Student: A phenylalanine on one of the target's strands lies against both contacting helices of a 63-residue minibinder. The target is large ribosomal subunit protein bL21, from an unclassified Candidatus Omnitrophota.

Target: MSKYVIVSSGGRQYTLEENTVVKVEKLDLAGAKEVKLDQILAYKDGDNVFFGQPHLTNVEVLCDVLGEEKQKKVINFKFKRRKGYKRKKGHRQVLLKLKVKSIQLKEV

Starting binder: GYERRFRRALRRARSNPERRRAFQRFLELLLRDLRDGLISQREFQRLGVKAQRRMERAVRAAQ

Predicted starting complex, target first:
Amino acid sequence: MSKYVIVSSGGRQYTLEENTVVKVEKLDLAGAKEVKLDQILAYKDGDNVFFGQPHLTNVEVLCDVLGEEKQKKVINFKFKRRKGYKRKKGHRQVLLKLKVKSIQLKEV
Amino acid sequence: GYERRFRRALRRARSNPERRRAFQRFLELLLRDLRDGLISQREFQRLGVKAQRRMERAVRAAQ
Repeated sequence: MSKYVIVSSGGRQYTLEENTVVKVEKLDLAGAKEVKLDQILAYKDGDNVFFGQPHLTNVEVLCDVLGEEKQKKVINFKFKRRKGYKRKKGHRQVLLKLKVKSIQLKEV
Repeated sequence: GYERRFRRALRRARSNPERRRAFQRFLELLLRDLRDGLISQREFQRLGVKAQRRMERAVRAAQ
């Protein structure tokens, strides 16, 4: 049972643990090297679980920005022989790699 | 649904550690279904809070 948070970013939900790398939908960070995630849905540390309504404001999640990555292309299916068929709506998303540096419950 | 499932798991627990584990397993179920789009964020948070309150009540009653 490790410490983690559930965050919302770009309409998707992610489980974050300290010292892990996650790939999220690209955020507009204007070249920042660090980011704090602020849409915290839940925080768990051992037996202590807290839920936001809608967000926790006393939990800080700090991440290092590692870079961007394009999603891998979808591997062709049995339609591979039909050139052009798979590409009509195949926009690739750009993912942002974040290293979770700390997850801290702030006591004020 | 979800609430009946949790209440049944909680009734089967015979110790406070088991009650807390039942809640943790329920939270993992809710998270899985949230990520799969089967429940909304609001539902996840609502069900989580209610389950936590019920678990805490059961823990307190056993002391």

What surrounds that ring?

Tutor: That is target F51, and it touches binder F23 and L27 on helix 2, and F44 and V49 on helix 3. Nearby, binder Q45 hydrogen-bonds to the backbone of target L41, G52 and P54. All structures and outcomes here come from computer prediction, and none is measured experimentally.

Student: Take the starting design as the current lead. What happens in round one, with L27S and R35M?

Tutor: It ranks lower. On helix 2, S27 still reaches target F51, and M35 settles against target Q13, which arginine only grazed. But binder Q45 and Q52 lose their backbone hydrogen bonds to target L41 and V49, respectively. Small, polar serine may also cover the ring less well than leucine.

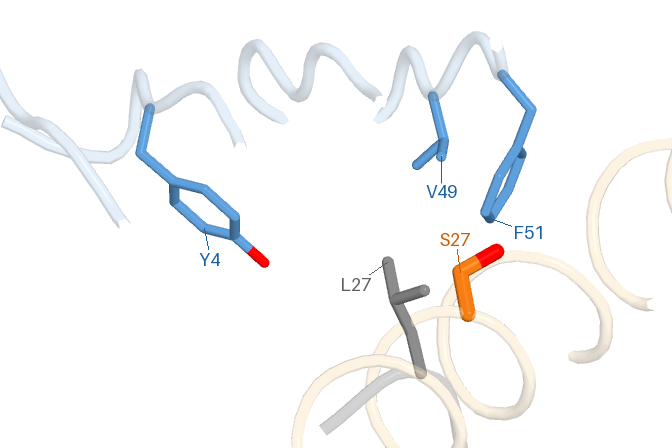
L27S beside target Y4, V49 and F51, with the old side chain gray, the new one orange and target residues blue. Throughout, dashed lines are the polar contacts of just the one model drawn; only those that persist from model to model count as bonds in the text.

Student: And Q24Y with Q45F?

Tutor: The modelled interface deteriorates sharply, leaving no reliable placement for the binder. Binder Q24 had rested against target K44. Phenylalanine cannot reproduce Q45's side-chain hydrogen bonds, a plausible cost, though either mutation could be responsible.

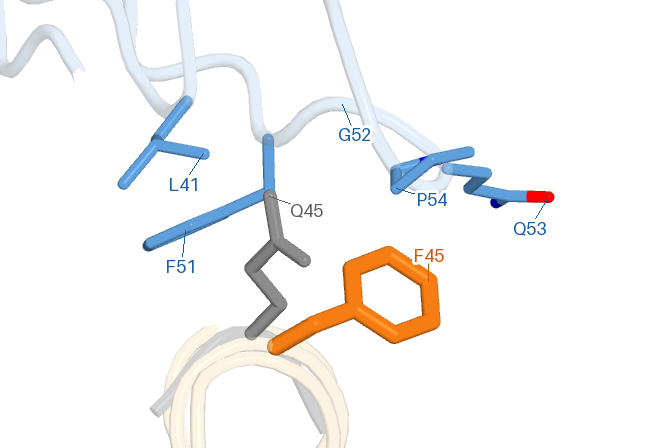
Q45F near target L41, F51, G52 and P54.

Student: What about L34Y and Q41K?

Tutor: A large predicted loss, with the binder's position uncertain. Binder L34 had touched target Q13, and binder Q41 target L41. A bulky ring or a positive charge may suit this patch poorly.

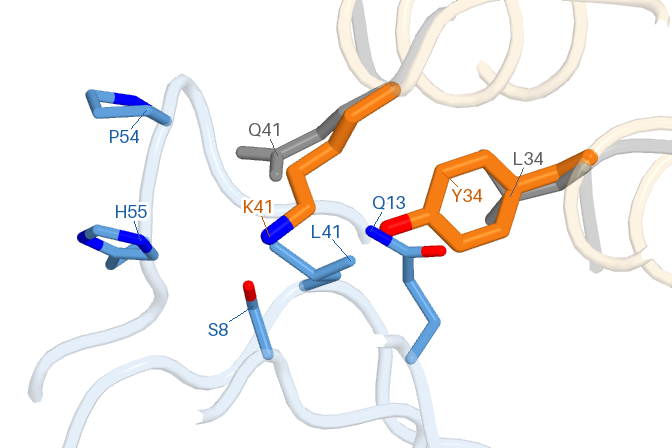
Q41K and L34Y laid onto the earlier pose, near target S8, Q13 and L41.

Student: Round four has Q45Y and Q52W.

Tutor: It ranks far lower, and no trustworthy complex emerges. Both helix 3 glutamines had bonded to the target's backbone, Q52 at target V49. Large rings probably cannot match the fit of those slim amides.

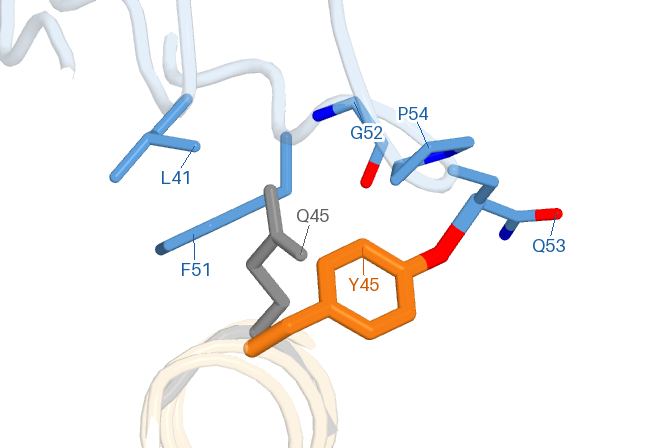
Q45Y near target L41, F51, G52 and P54.

Student: How do R20H and L34N fare?

Tutor: Predicted affinity decreases steeply, and the docking is unresolved. Binder R20 had only brushed target D47. Asparagine removes the leucine's nonpolar surface from beside target Q13, which may matter more.

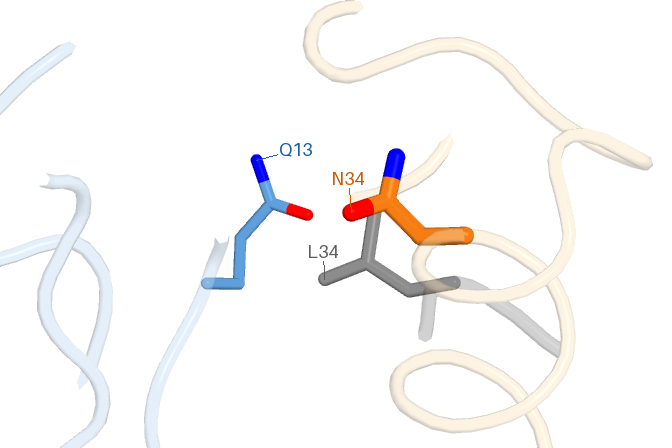
L34N beside target Q13.

Student: And R20K with L34V?

Tutor: Another large predicted loss, without a dependable pose. Lysine keeps the charge near target D47, and valine stays hydrophobic near target Q13. The shared losses suggest that binder position 34 needs leucine's particular shape, but it never changes alone.

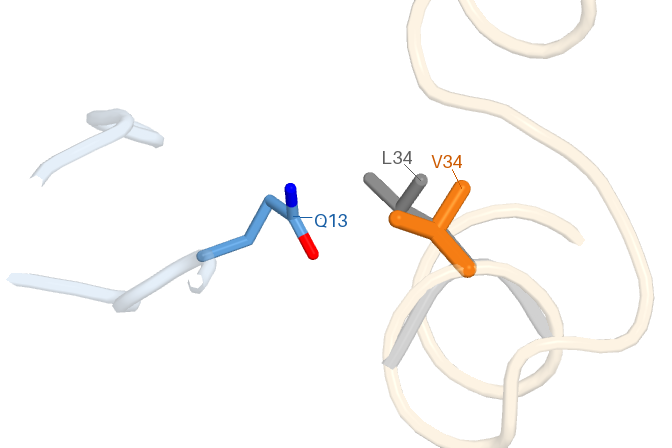
L34V laid onto the earlier pose, beside target Q13.

Student: What do G48A and V49M do on helix 3?

Tutor: The modelled interface deteriorates. A48 presses against target F51, which glycine scarcely reached, while M49 trades that ring for target Q53. The binder shifts, Q45 loses its bond to target L41, and binder E28 approaches target D47, where like charges would repel. The added methyl may be nudging the helix aside.

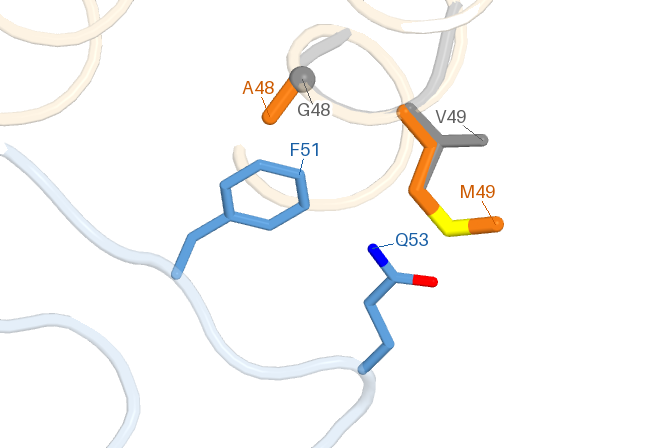
V49M and G48A near target F51 and Q53, with the old binder laid onto the new pose.

Student: Round eight brings R20Y and Q24T.

Tutor: It ranks lower. Binder Y20 makes fuller contact with target D47, but has no positive charge to complement it. The shorter T24 hardly reaches target K44. Either change could account for the result.

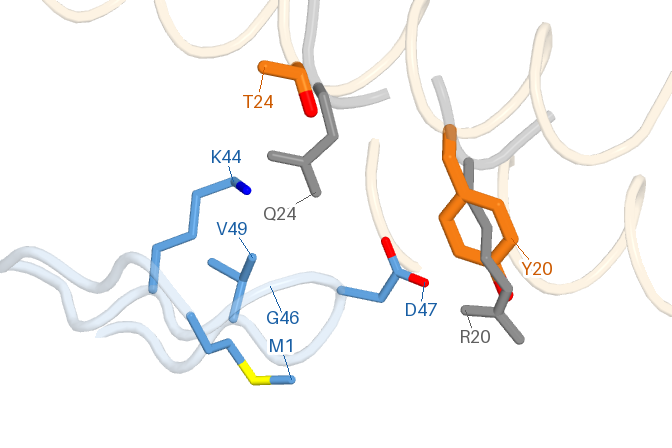
Q24T and R20Y near target K44 and D47.

Student: What about L27M and F44Y?

Tutor: Predicted affinity decreases greatly, and the binder cannot be placed with confidence. Both original side chains lay against target F51. Perhaps that nonpolar cluster has no room for a hydroxyl, or prefers branched leucine to flexible methionine.

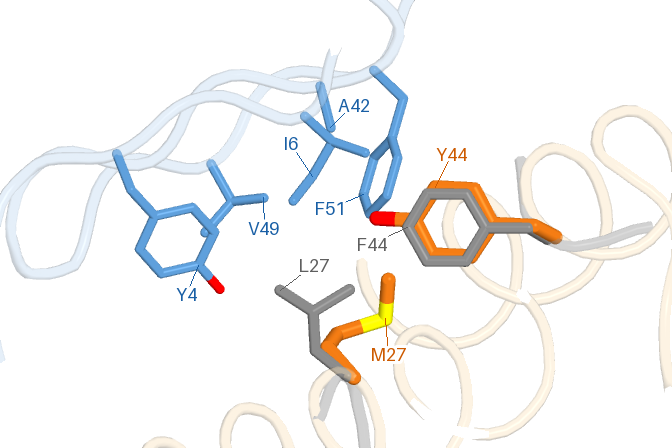
F44Y and L27M laid onto the earlier pose, near target I6, A42 and F51.

Student: And Q45S with V49M?

Tutor: The ranking is essentially unchanged, so the starting design remains the current lead. Binder S45 keeps only the backbone bond to target G52, while M49 touches both target F51 and Q53. That extra contact may offset the lost bonds. Methionine's tolerance here also casts suspicion on G48A in round seven.

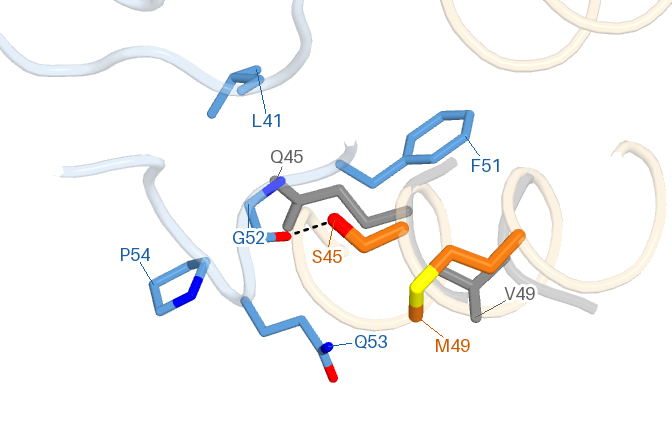
Q45S and V49M near target F51, G52 and Q53.

Student: Round eleven pairs F44L with Q45H.

Tutor: The modelled interface deteriorates severely, with no credible docking. Leucine removes the aromatic ring beside target F51, and histidine may lack glutamine's reach toward the target backbone. Their effects cannot be separated.

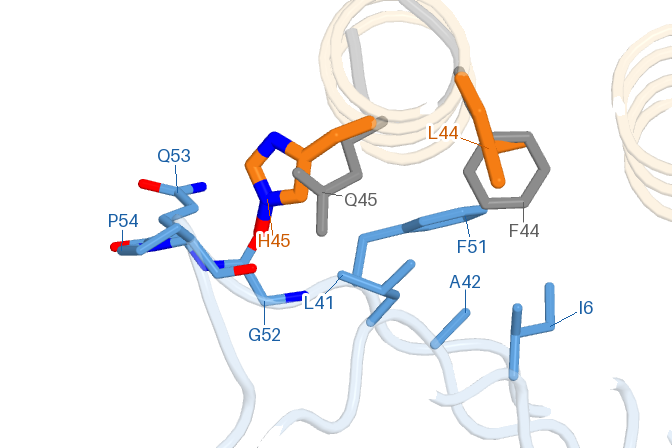
Q45H and F44L near target L41, F51, G52 and P54.

Student: What comes of Q41N and V49R?

Tutor: A large predicted gain, making this the current lead. Binder N41 still touches target L41 and adds a hydrogen bond to target Q13. R49 keeps valine's contact with target F51, extends to Q53 and bonds to the G52 backbone, although binder Q45 loses its packing against P54. Arginine's long stem and polar tip seem suited to a ring beside exposed backbone, but both mutations may contribute.

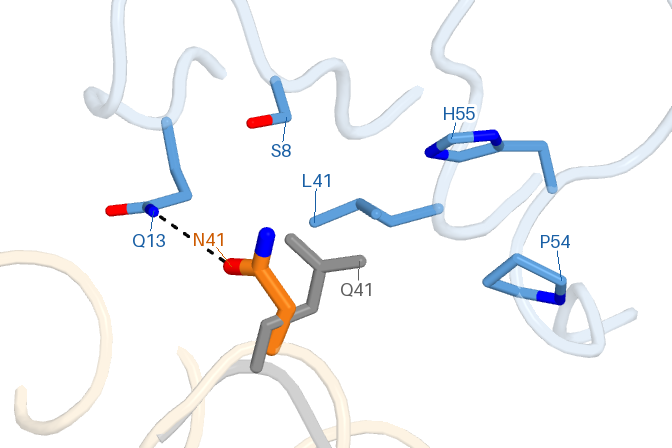
Q41N near target S8, Q13 and L41.

Student: From there, N41E and V59I?

Tutor: Predicted affinity increases, and both carry forward into the current lead. Binder E41 retains asparagine's contacts, fits more closely against target Q13 and adds a hydrogen bond to target S8. Its longer reach and accepting oxygens are the likely explanation. Position 59 has no consistent target contact either way, though an indirect effect is possible.

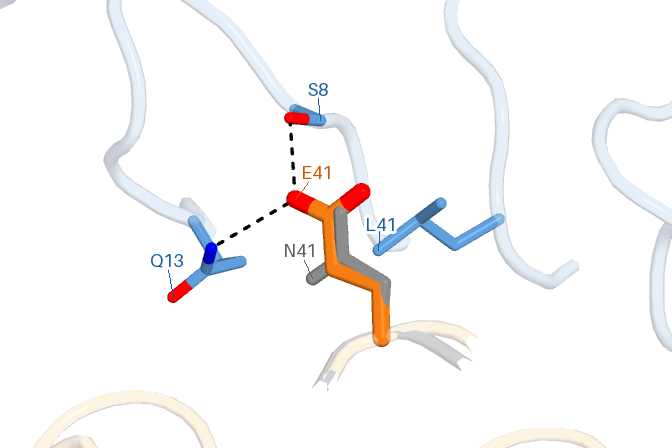
N41E near target S8, Q13 and L41.

Student: What about Q45Y with R49V?

Tutor: It ranks far lower. Binder Y45 lies along target F51, G52 and Q53 and hydrogen-bonds to Q53, but glutamine's backbone bonds disappear. V49 touches only F51, giving up arginine's bond to G52. The new packing apparently cannot replace those polar anchors.

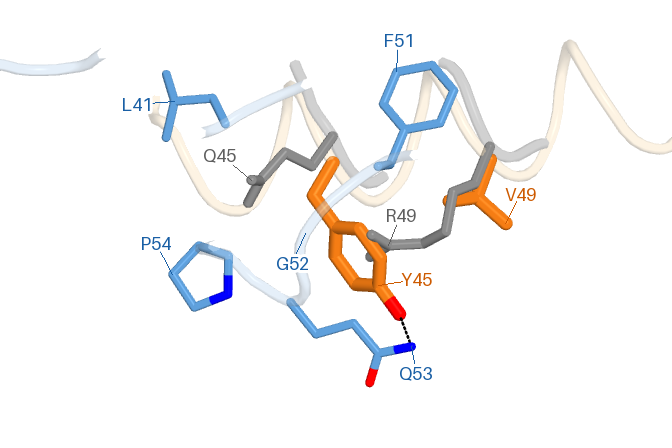
Q45Y and R49V near target F51, G52 and Q53.

Student: And Q45K with Q52H?

Tutor: Predicted affinity falls a long way. Binder K45 touches target F51 and G52, but keeps only the backbone bond to P54. Unlike glutamine, lysine's tip cannot accept hydrogen bonds. H52 touches target V49 without bonding to it, and binder F23 loses F51. Weaker anchoring of helix 3 is a reasonable explanation.

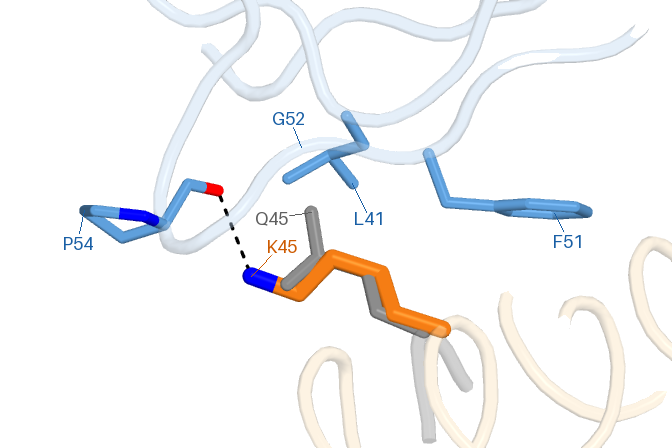
Q45K near target L41, F51, G52 and P54.

Student: How does round sixteen go, with L31I and E56M?

Tutor: The modelled interface improves, giving a new current lead. Binder I31 keeps leucine's contact with target I6 and adds Y4, while binder L27 gains target K44. Isoleucine's branching may fit these strand residues better. Position 56 has no lasting target contact before or after, so contacts cannot explain any share it has.

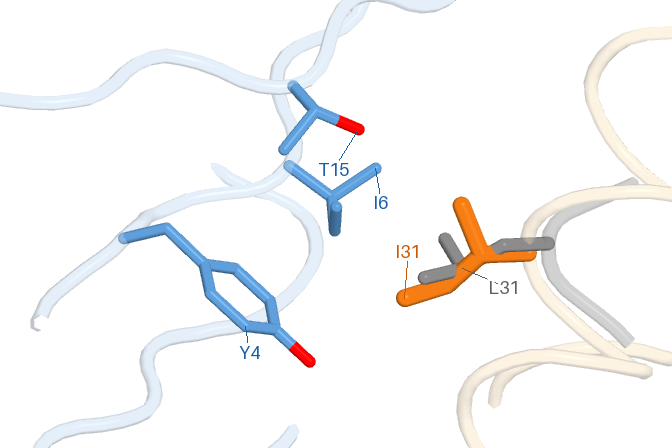
L31I near target Y4, I6 and T15.

Student: Which design is best overall?

Tutor: That one, which carries L31I, Q41E, V49R, E56M and V59I. It ranks far higher than the start, and its interface is predicted with confidence.

Final binder: GYERRFRRALRRARSNPERRRAFQRFLELLIRDLRDGLISEREFQRLGRKAQRRMMRAIRAAQ

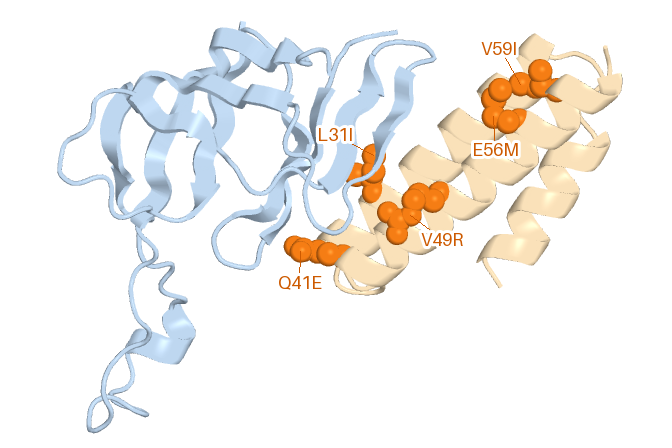
The whole final complex, with the target pale blue, the binder pale orange and side chains that differ from the start as orange spheres.

Student: So what does this target want from a binder?

Tutor: The predictions favor a hydrophobic cluster around target F51, supplied by binder F23, L27 and F44, with I31 against target Y4 and I6 and L34 against Q13. Around it, they favor polar side chains with enough reach: binder E41 for target S8 and Q13, and Q45, R49 and Q52 for the target's backbone. At the edge, binder R20 forms a salt bridge with target D47, Q24 meets K44, and R35 bonds to the Q13 backbone.

They disfavor rings or lysine at binder position 45, although serine is tolerated alongside V49M. Replacing L27, L34, F44 or Q52, or enlarging G48, also accompanies predicted losses. Since every round pairs mutations, these preferences for individual positions remain inferences.